# Designing a minibinder against VacJ

The target is the bacterial protein VacJ.

Target sequence: MKSIILFMHTINRSIAIIRPKQPFVDWANQLPDTEWKSSLDDFKTDCLAVLIPEYDTDEGAVGYINEIYEDIFIEKLFGWCTEEAWFPQDRTNEMFWEWFEVELHSIVMDSSAEPIVE

Starting minibinder sequence: MHESLNNLAKALKKGDPESLQVARDFMKHVGFSDEDYQEHVALAKSGASVHEVMKKLEELFDENGVGKRPVVPHDYGMKMKALL

The predicted pose of the binder on its target:
């Protein structure tokens, strides 16, 4: 009885899925030496997932995202371009929300008995 | 770079000729040597997970001086993603 419970448990983290919007796609399509014309559909799968602290309200989760948004922004930009001179240079919080949608989920389960490692 | 290196690791693990050719071209473009390519193909074939291959690639990428290497155009990343 107890062993079944031990295989499925929640963790003390929630998760944010970072979904690009058209401005991010437009930037990627305008990078030098690029010939590929990406669409939003090309970015719909396998999106970046960011573990975040547990939250009581969506407003609290958004507040946390607003504290770390530039780190997320850089992670997304650096995922597709290593030339920082070609990044948008004035990476405001407002721009972040124009360029990305954040899909929040409060419950995350870990089904593995193996430790989480880097 | 995590997303691009993860796609690269997946392409190396998939291992078909098309995936490997795009992976090889990408690695050359970002400054990896052909020896690096061969070593990571071998690592993928040895049973290493996508995550393990990705972390090794990340370590090597960091050692080669991020910001002083040729840029990673999204073309290669998208080509690999389309094959996966």
């Amino acid at each position: 009885m107890k062993s079944i419970i031990l295989f499925m448990h929640t963790i003390n983290r929630s998760i944010a899925i970072i979904r690009p919007k058209q401005p991010f796609v437009d930037w990627a399509n305008q990078l030098p030496d690029t010939e590929w014309k990406s669409s939003l559909d090309d970015f719909k799968t396998d999106c970046l997932a960011v573990l975040i602290p547990e939250y009581d309200t969506d407003e609290g989760a958004v507040g946390y995202i607003n504290e770390i948004y530039e780190d997320i922004f850089i992670e997304k930009l650096f995922g597709w371009c290593t030339e920082e001179a070609w990044f948008p240079q004035d990476r405001t919080n407002e721009m972040f929300w124009e360029w990305f949608e954040v899909e929040l989920h409060s419950i995350v389960m870990d089904s593995s008995a193996e430790p989480i490692v880097e | 770079m995590h997303e691009s290196l993860n796609n690269l690791a997946k392409a190396l693990k998939k291992g078909d000729p098309e995936s490997l050719q795009v992976a090889r071209d990408f690695m050359k473009h970002v400054g990896f040597s052909d020896e690096d390519y061969q070593e990571h193909v071998a690592l993928a074939k040895s049973g290493a997970s996508v995550h393990e291959v990705m972390k090794k690639l990340e370590e090597l990428f960091d050692e080669n001086g991020v910001g002083k290497r040729p840029v990673v155009p999204h073309d290669y990343g998208m080509k690999m993603k389309a094959l996966l």

All structures and effects on binding described here come from computation, and none has been tested by experiment.

## The first helix, near the target's Gly79

Does changing the binder's serine 4 to glutamate give tighter predicted binding than the starting design?

No, the mutant is predicted to bind less tightly. Ser4, in the first helix, makes a hydrogen bond to the backbone of the target's Gly79. Glutamate is longer, negatively charged and unable to donate a hydrogen bond. The mutant has no reliably modeled position on the target, so its contacts cannot be compared.

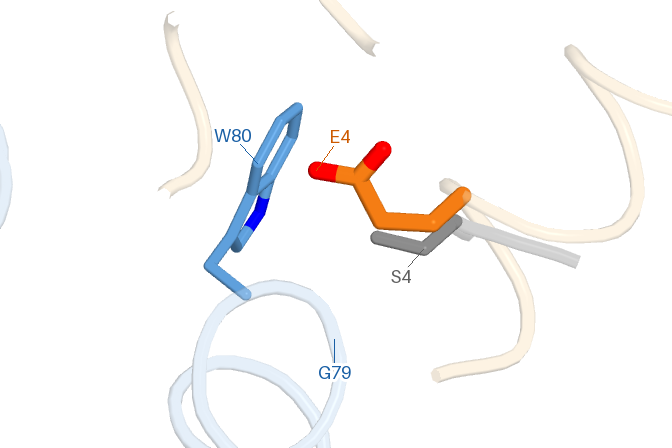
Serine 4 to glutamate beside the target's Gly79 and Trp80, with the old side chain in gray, the new one in orange and target residues in blue. Only one of the repeated predictions is pictured each time, with dashes for its possible hydrogen bonds; only those that persist from model to model count as bonds in the text.

Does predicted binding go up, go down or stay flat after serine 4 to lysine?

It goes down. Lysine offers the opposite charge and can donate hydrogen bonds, yet this complex is also too uncertain to interpret. A long, charged side chain of either sign may be hard to accommodate near the target's Gly79. The starting design remains the parent sequence, the best so far and the one on which the next mutant is built.

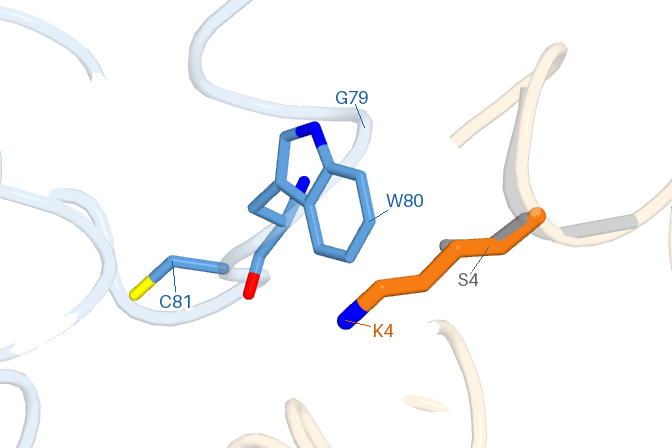
Serine 4 to lysine, with the target's Gly79, Trp80 and Cys81.

## The fifth helix and the target's tryptophans

How does the glycine 77 to methionine mutant fare against the parent sequence?

It is predicted to fare better. Gly77, in the binder's fifth helix, only grazes the target's Trp80, whereas methionine packs against it. A flexible, nonpolar side chain suits an aromatic ring, and methionine also favors a helix more than glycine does. Elsewhere, the binder's Pro70 and His74 gain packing on the target's Trp86 and Asn29, respectively, while Ser4 loses its hydrogen bond and Met78 its contact with the target's Asp42. Met77 is carried forward.

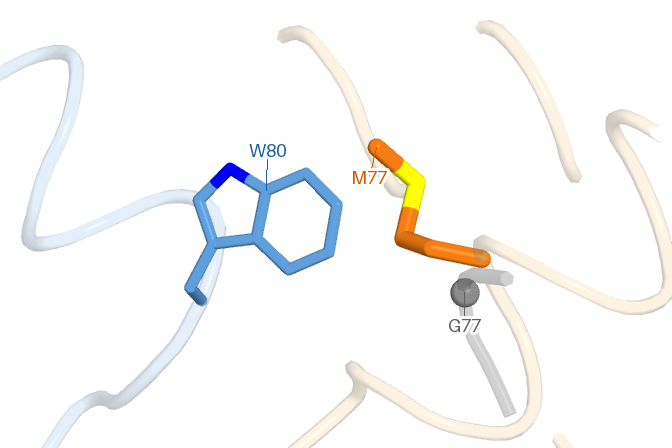
Glycine 77 to methionine, next to the target's Trp80.

Is the methionine 78 to tyrosine mutant a weaker or stronger partner for the target?

Much weaker, by prediction. The binder's Met78 nestles among the target's Trp36, Phe43 and Trp80. Tyrosine keeps Trp36 and reaches Asp42 but loses Phe43 and Trp80, and a backbone hydrogen bond between the binder's Val71 and the target's Thr82 also disappears. The rigid ring probably cannot follow the shape of this aromatic pocket as methionine does.

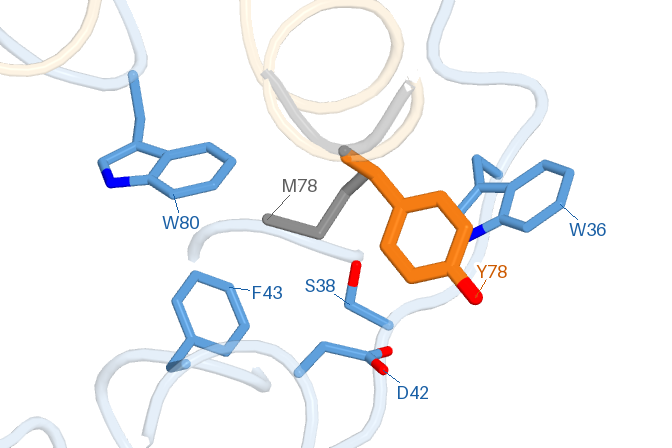
Methionine 78 to tyrosine, among the target's Trp36, Asp42, Phe43 and Trp80.

Does aspartate 75 to serine hurt the binder's predicted binding?

Yes, it hurts. The binder's Asp75 lies against the target's loop from Thr34 to Trp36 and hydrogen bonds to the backbone of Glu35 and Trp36. Serine removes a negative charge that sits close to Glu35, but it makes only faint contact with the loop. The backbone hydrogen bonds and packing seem to be worth more than relief from that repulsion.

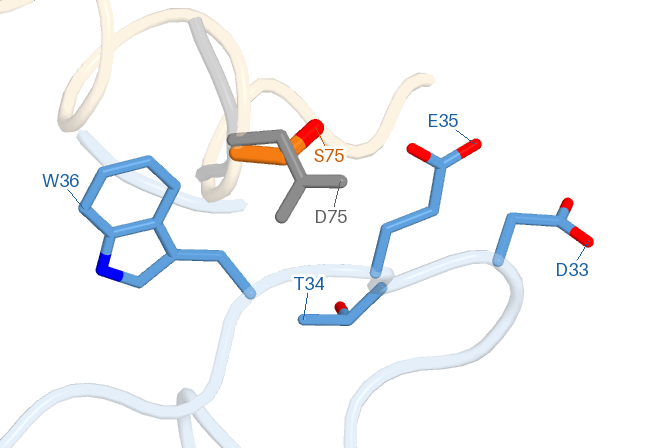
Aspartate 75 to serine, along the target's loop from Asp33 to Trp36.

## The start of the first helix

Is glutamate 3 to proline harmful or helpful to the modeled complex?

Very harmful. The binder's Glu3 rests against the target's Lys76 and forms a salt bridge with it, whereas the proline mutant cannot be placed on the target with confidence. Proline has no charge to pair with lysine, and its constrained backbone may also disturb the start of the helix.

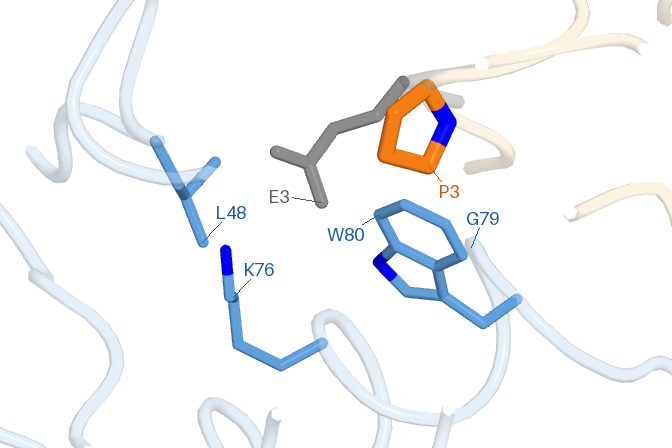
Glutamate 3 to proline, with the target's Leu48, Lys76, Gly79 and Trp80.

Is the serine 4 to leucine mutant expected to bind more tightly than the parent sequence?

No, just about as tightly. In this parent, Ser4 only brushes the target's Gly79, and leucine does little more against the target's Phe78 and Gly79. Since the bulky leucine is tolerated, the earlier losses with glutamate and lysine may reflect charge more than size, although those mutants had a different parent. Ser4 stays.

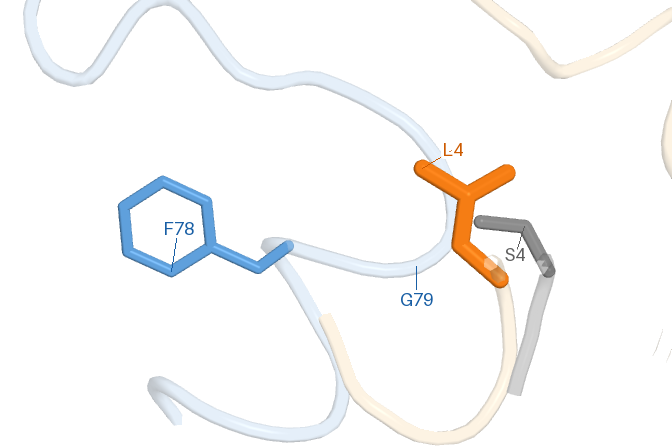
Serine 4 to leucine, near the target's Phe78 and Gly79.

## The loop before the fifth helix

Up, down or flat: where does predicted binding go after valine 72 to alanine?

It stays about flat. The binder's Val72 touches the target's Leu31 and Trp86, and the smaller alanine reaches only Leu31. The binder's Met78 also loses the target's Phe43, while Ser4 and Arg69 gain hydrogen bonds. Either these changes offset one another or valine's extra bulk contributes little. The substitution is not kept.

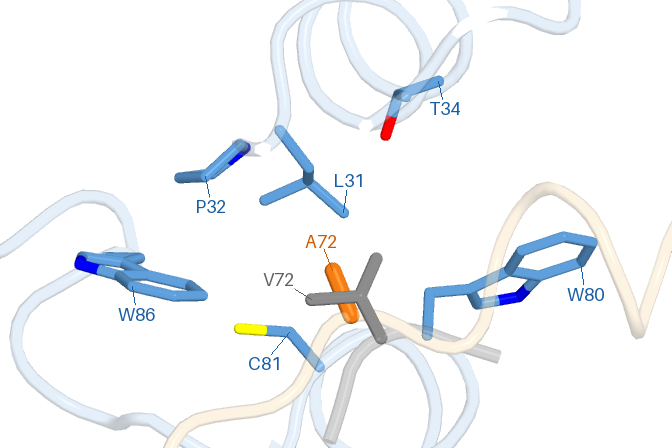
Valine 72 to alanine, with the target's Leu31, Pro32, Trp80 and Trp86.

## Charge pairs and the aromatic pocket

How does the asparagine 7 to lysine mutant compare with the parent sequence?

It fares better in the prediction. Asn7, in the binder's first helix, scarcely reaches the target's Asp46, but lysine has the length and positive charge to form a salt bridge. The binder's Lys10 gives up its own bridge to Asp46, so position 7 may simply be better placed for the pairing. New contacts from the binder's Met78 and Lys81 to the target's Asp42 may also help, although Lys79 loses the target's Trp36. Lys7 joins Met77 in the parent sequence.

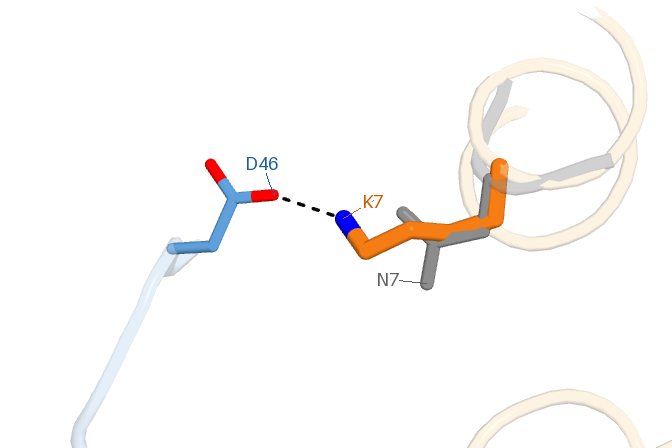
Asparagine 7 to lysine, with the target's Asp46.

Does glutamate 3 to serine make the binder a weaker or stronger partner?

Weaker, the modeling suggests. The salt bridge to the target's Lys76 vanishes, and the short, neutral serine finds no lasting contact. Both serine and proline remove the charge and both do worse, which suggests that the bridge matters. The larger loss with proline may reflect an added backbone cost.

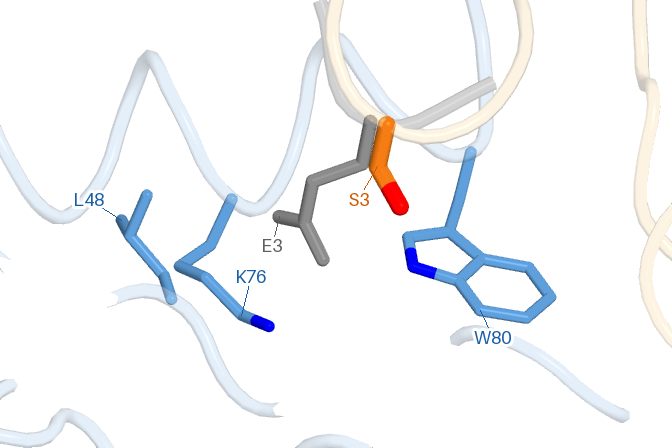
Glutamate 3 to serine, with the target's Leu48, Lys76 and Trp80.

Does methionine 78 to valine hurt predicted binding?

Yes, it does. In this parent, the binder's Met78 contacts the target's Trp36, Asp42 and Phe43, and valine retains only Trp36. Valine is nonpolar but short, and its branching is less suited to a helix. Together with the tyrosine result, this suggests that the pocket needs both reach and flexibility.

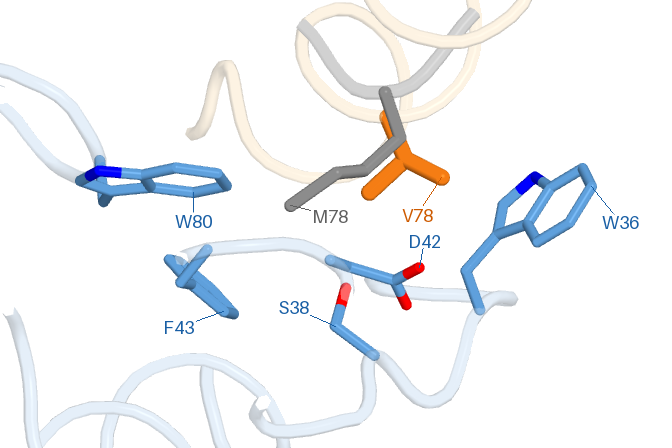
Methionine 78 to valine, among the target's Trp36, Asp42, Phe43 and Trp80.

Is lysine 10 to arginine harmful or helpful to the complex?

Neither; it is predicted to be roughly neutral. The binder's Lys10 now sits at the fringe of the target's Asp46, and arginine forms a salt bridge there, while the binder's Lys81 loses a hydrogen bond to the target's Asp42 backbone. With Lys7 already paired to Asp46, another positive partner may add little. Lys10 stays.

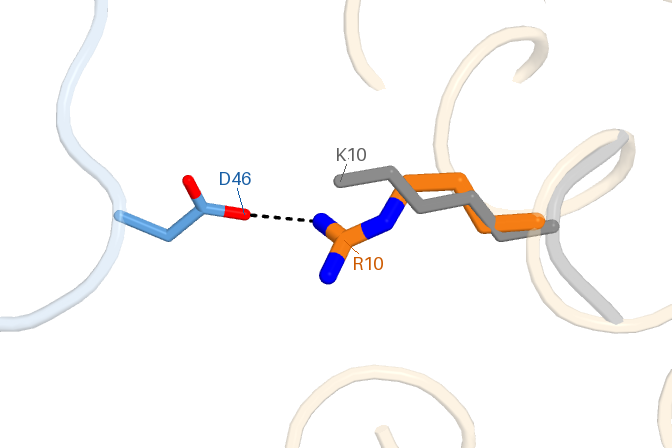
Lysine 10 to arginine, with the target's Asp46.

## The target's Gly79 to Thr82 stretch and the periphery

Does the proline 73 to phenylalanine mutant bind more tightly than the parent sequence?

Yes, it is predicted to bind far more tightly. Pro73, at the start of the binder's fifth helix, packs only against the target's Trp80. Phenylalanine spreads across the target's Gly79, Trp80, Cys81 and Thr82 and makes a backbone-to-backbone hydrogen bond with Trp80. Unlike proline, it has a backbone NH to donate, so the gain plausibly comes from both the ring and the backbone. These appear to outweigh packing lost by the binder's Met1 and Val71. Phe73 is carried forward.

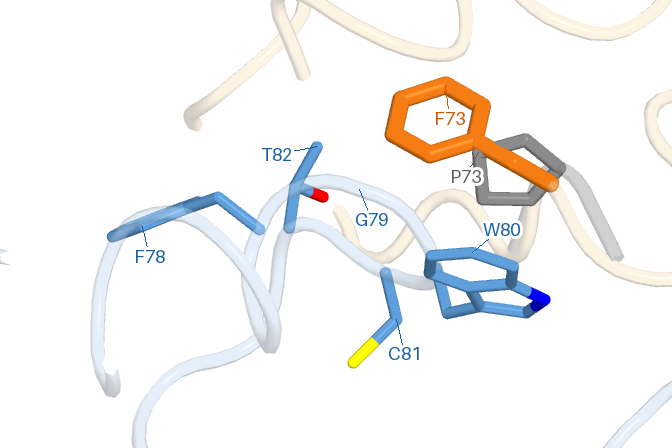
Proline 73 to phenylalanine, along the target's stretch from Phe78 to Thr82.

Is predicted binding up, down or flat after the binder's phenylalanine 32 to leucine substitution?

Up. Neither residue at this loop position makes a persistent contact with the target. The binder's Val72 gains packing on the target's Pro32, and Phe73 loses contact with the target's Gly79, but these shifts do not clearly explain the result. An indirect effect on the binder's own fold is possible. Leu32 enters the parent sequence.

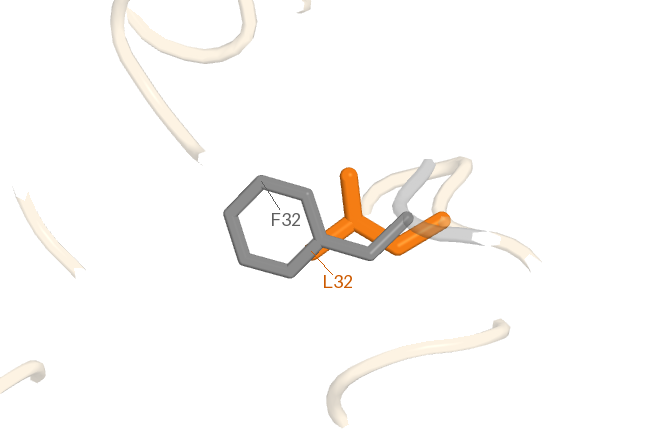
Phenylalanine 32 to leucine in the binder, with no target residue near enough to be drawn.

How does the glycine 67 to aspartate mutant fare against the target?

It is expected to do about as well as the parent sequence. This binder loop position only skims the target's Thr82 with either residue, and no other contacts change. The added charge probably faces mostly solvent. The substitution is not kept.

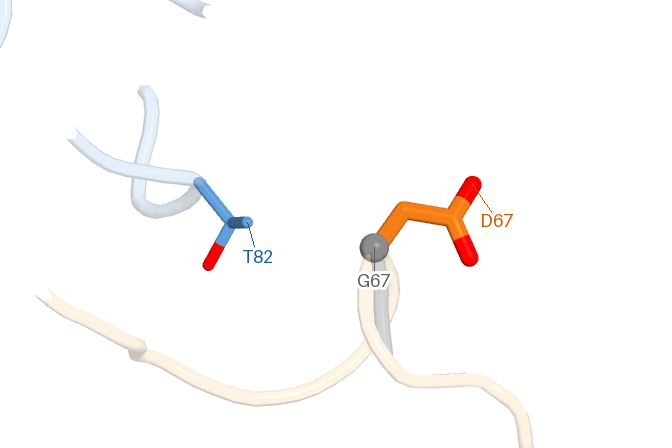
Glycine 67 to aspartate, near the target's Thr82.

Is the lysine 10 to glutamine mutant a weaker or stronger partner?

Neither, as modeled. In the current parent, the binder's Lys10 again forms a salt bridge with the target's Asp46, which neutral glutamine hardly touches. Losing the bridge costs as little as gaining one with arginine helped, suggesting that Lys7 suffices here. The parent sequence is unchanged.

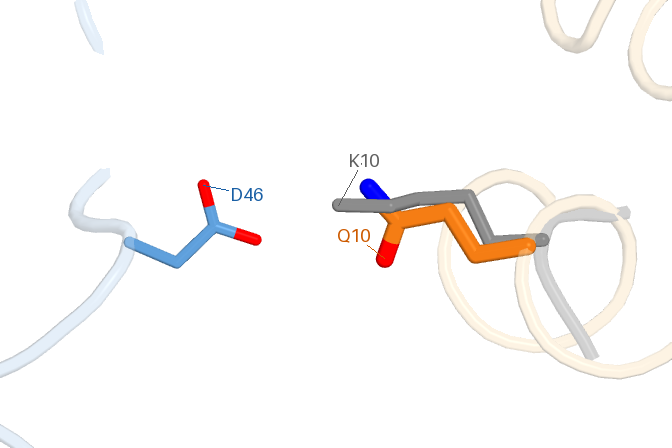
Lysine 10 to glutamine, with the target's Asp46.

Does phenylalanine 73 to tyrosine hurt predicted binding?

Yes, it hurts. Tyrosine preserves the backbone hydrogen bond with the target's Trp80 and the packing on Trp80, Cys81 and Thr82, and it also reaches Gly79. The contacts therefore do not explain the loss. One possibility is that the added hydroxyl is partly buried without a hydrogen-bonding partner. Phe73 stays.

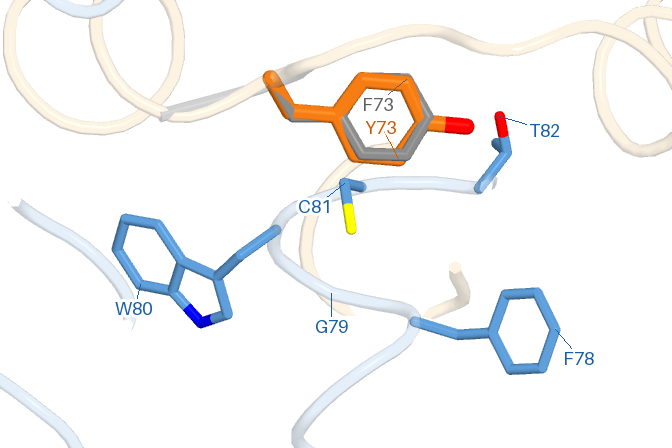
Phenylalanine 73 to tyrosine, along the target's stretch from Phe78 to Thr82.

## What VacJ wants from a binder

The best design overall combines asparagine 7 to lysine, phenylalanine 32 to leucine, proline 73 to phenylalanine and glycine 77 to methionine. It is predicted to bind far better than the starting design, with a confidently modeled interface.

Final sequence: MHESLNKLAKALKKGDPESLQVARDFMKHVGLSDEDYQEHVALAKSGASVHEVMKKLEELFDENGVGKRPVVFHDYMMKMKALL

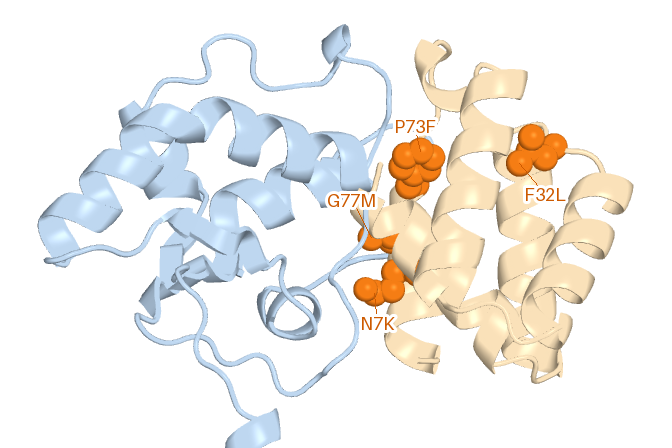
The whole final complex, with the target in pale blue, the binder in pale orange and the side chains that differ from the start as orange spheres.

The predictions favor an interface centered on the binder's fifth helix: phenylalanine at 73 along the target's Trp80 to Thr82, methionine at 77 against Trp80, and a long, flexible methionine at 78 among Trp36, Phe43 and Trp80. The binder's Asp75 anchors the backbone of the target's Glu35 and Trp36. The binder's His74 also makes extensive contact, though no mutant tests it.

In the first helix, the predictions favor complementary charges, with Glu3 facing the target's Lys76 and Lys7 facing its Asp46. Leucine is preferred to phenylalanine at binder position 32, for unclear reasons, while positions 10, 67 and 72 tolerate the substitutions tried.

The modeled results argue against a long, charged side chain at binder position 4, removing the acid at 3 or 75, and tyrosine at 73. Position 78 disfavors both the short valine and the rigid tyrosine, and the largest predicted losses come from tyrosine there and proline at 3.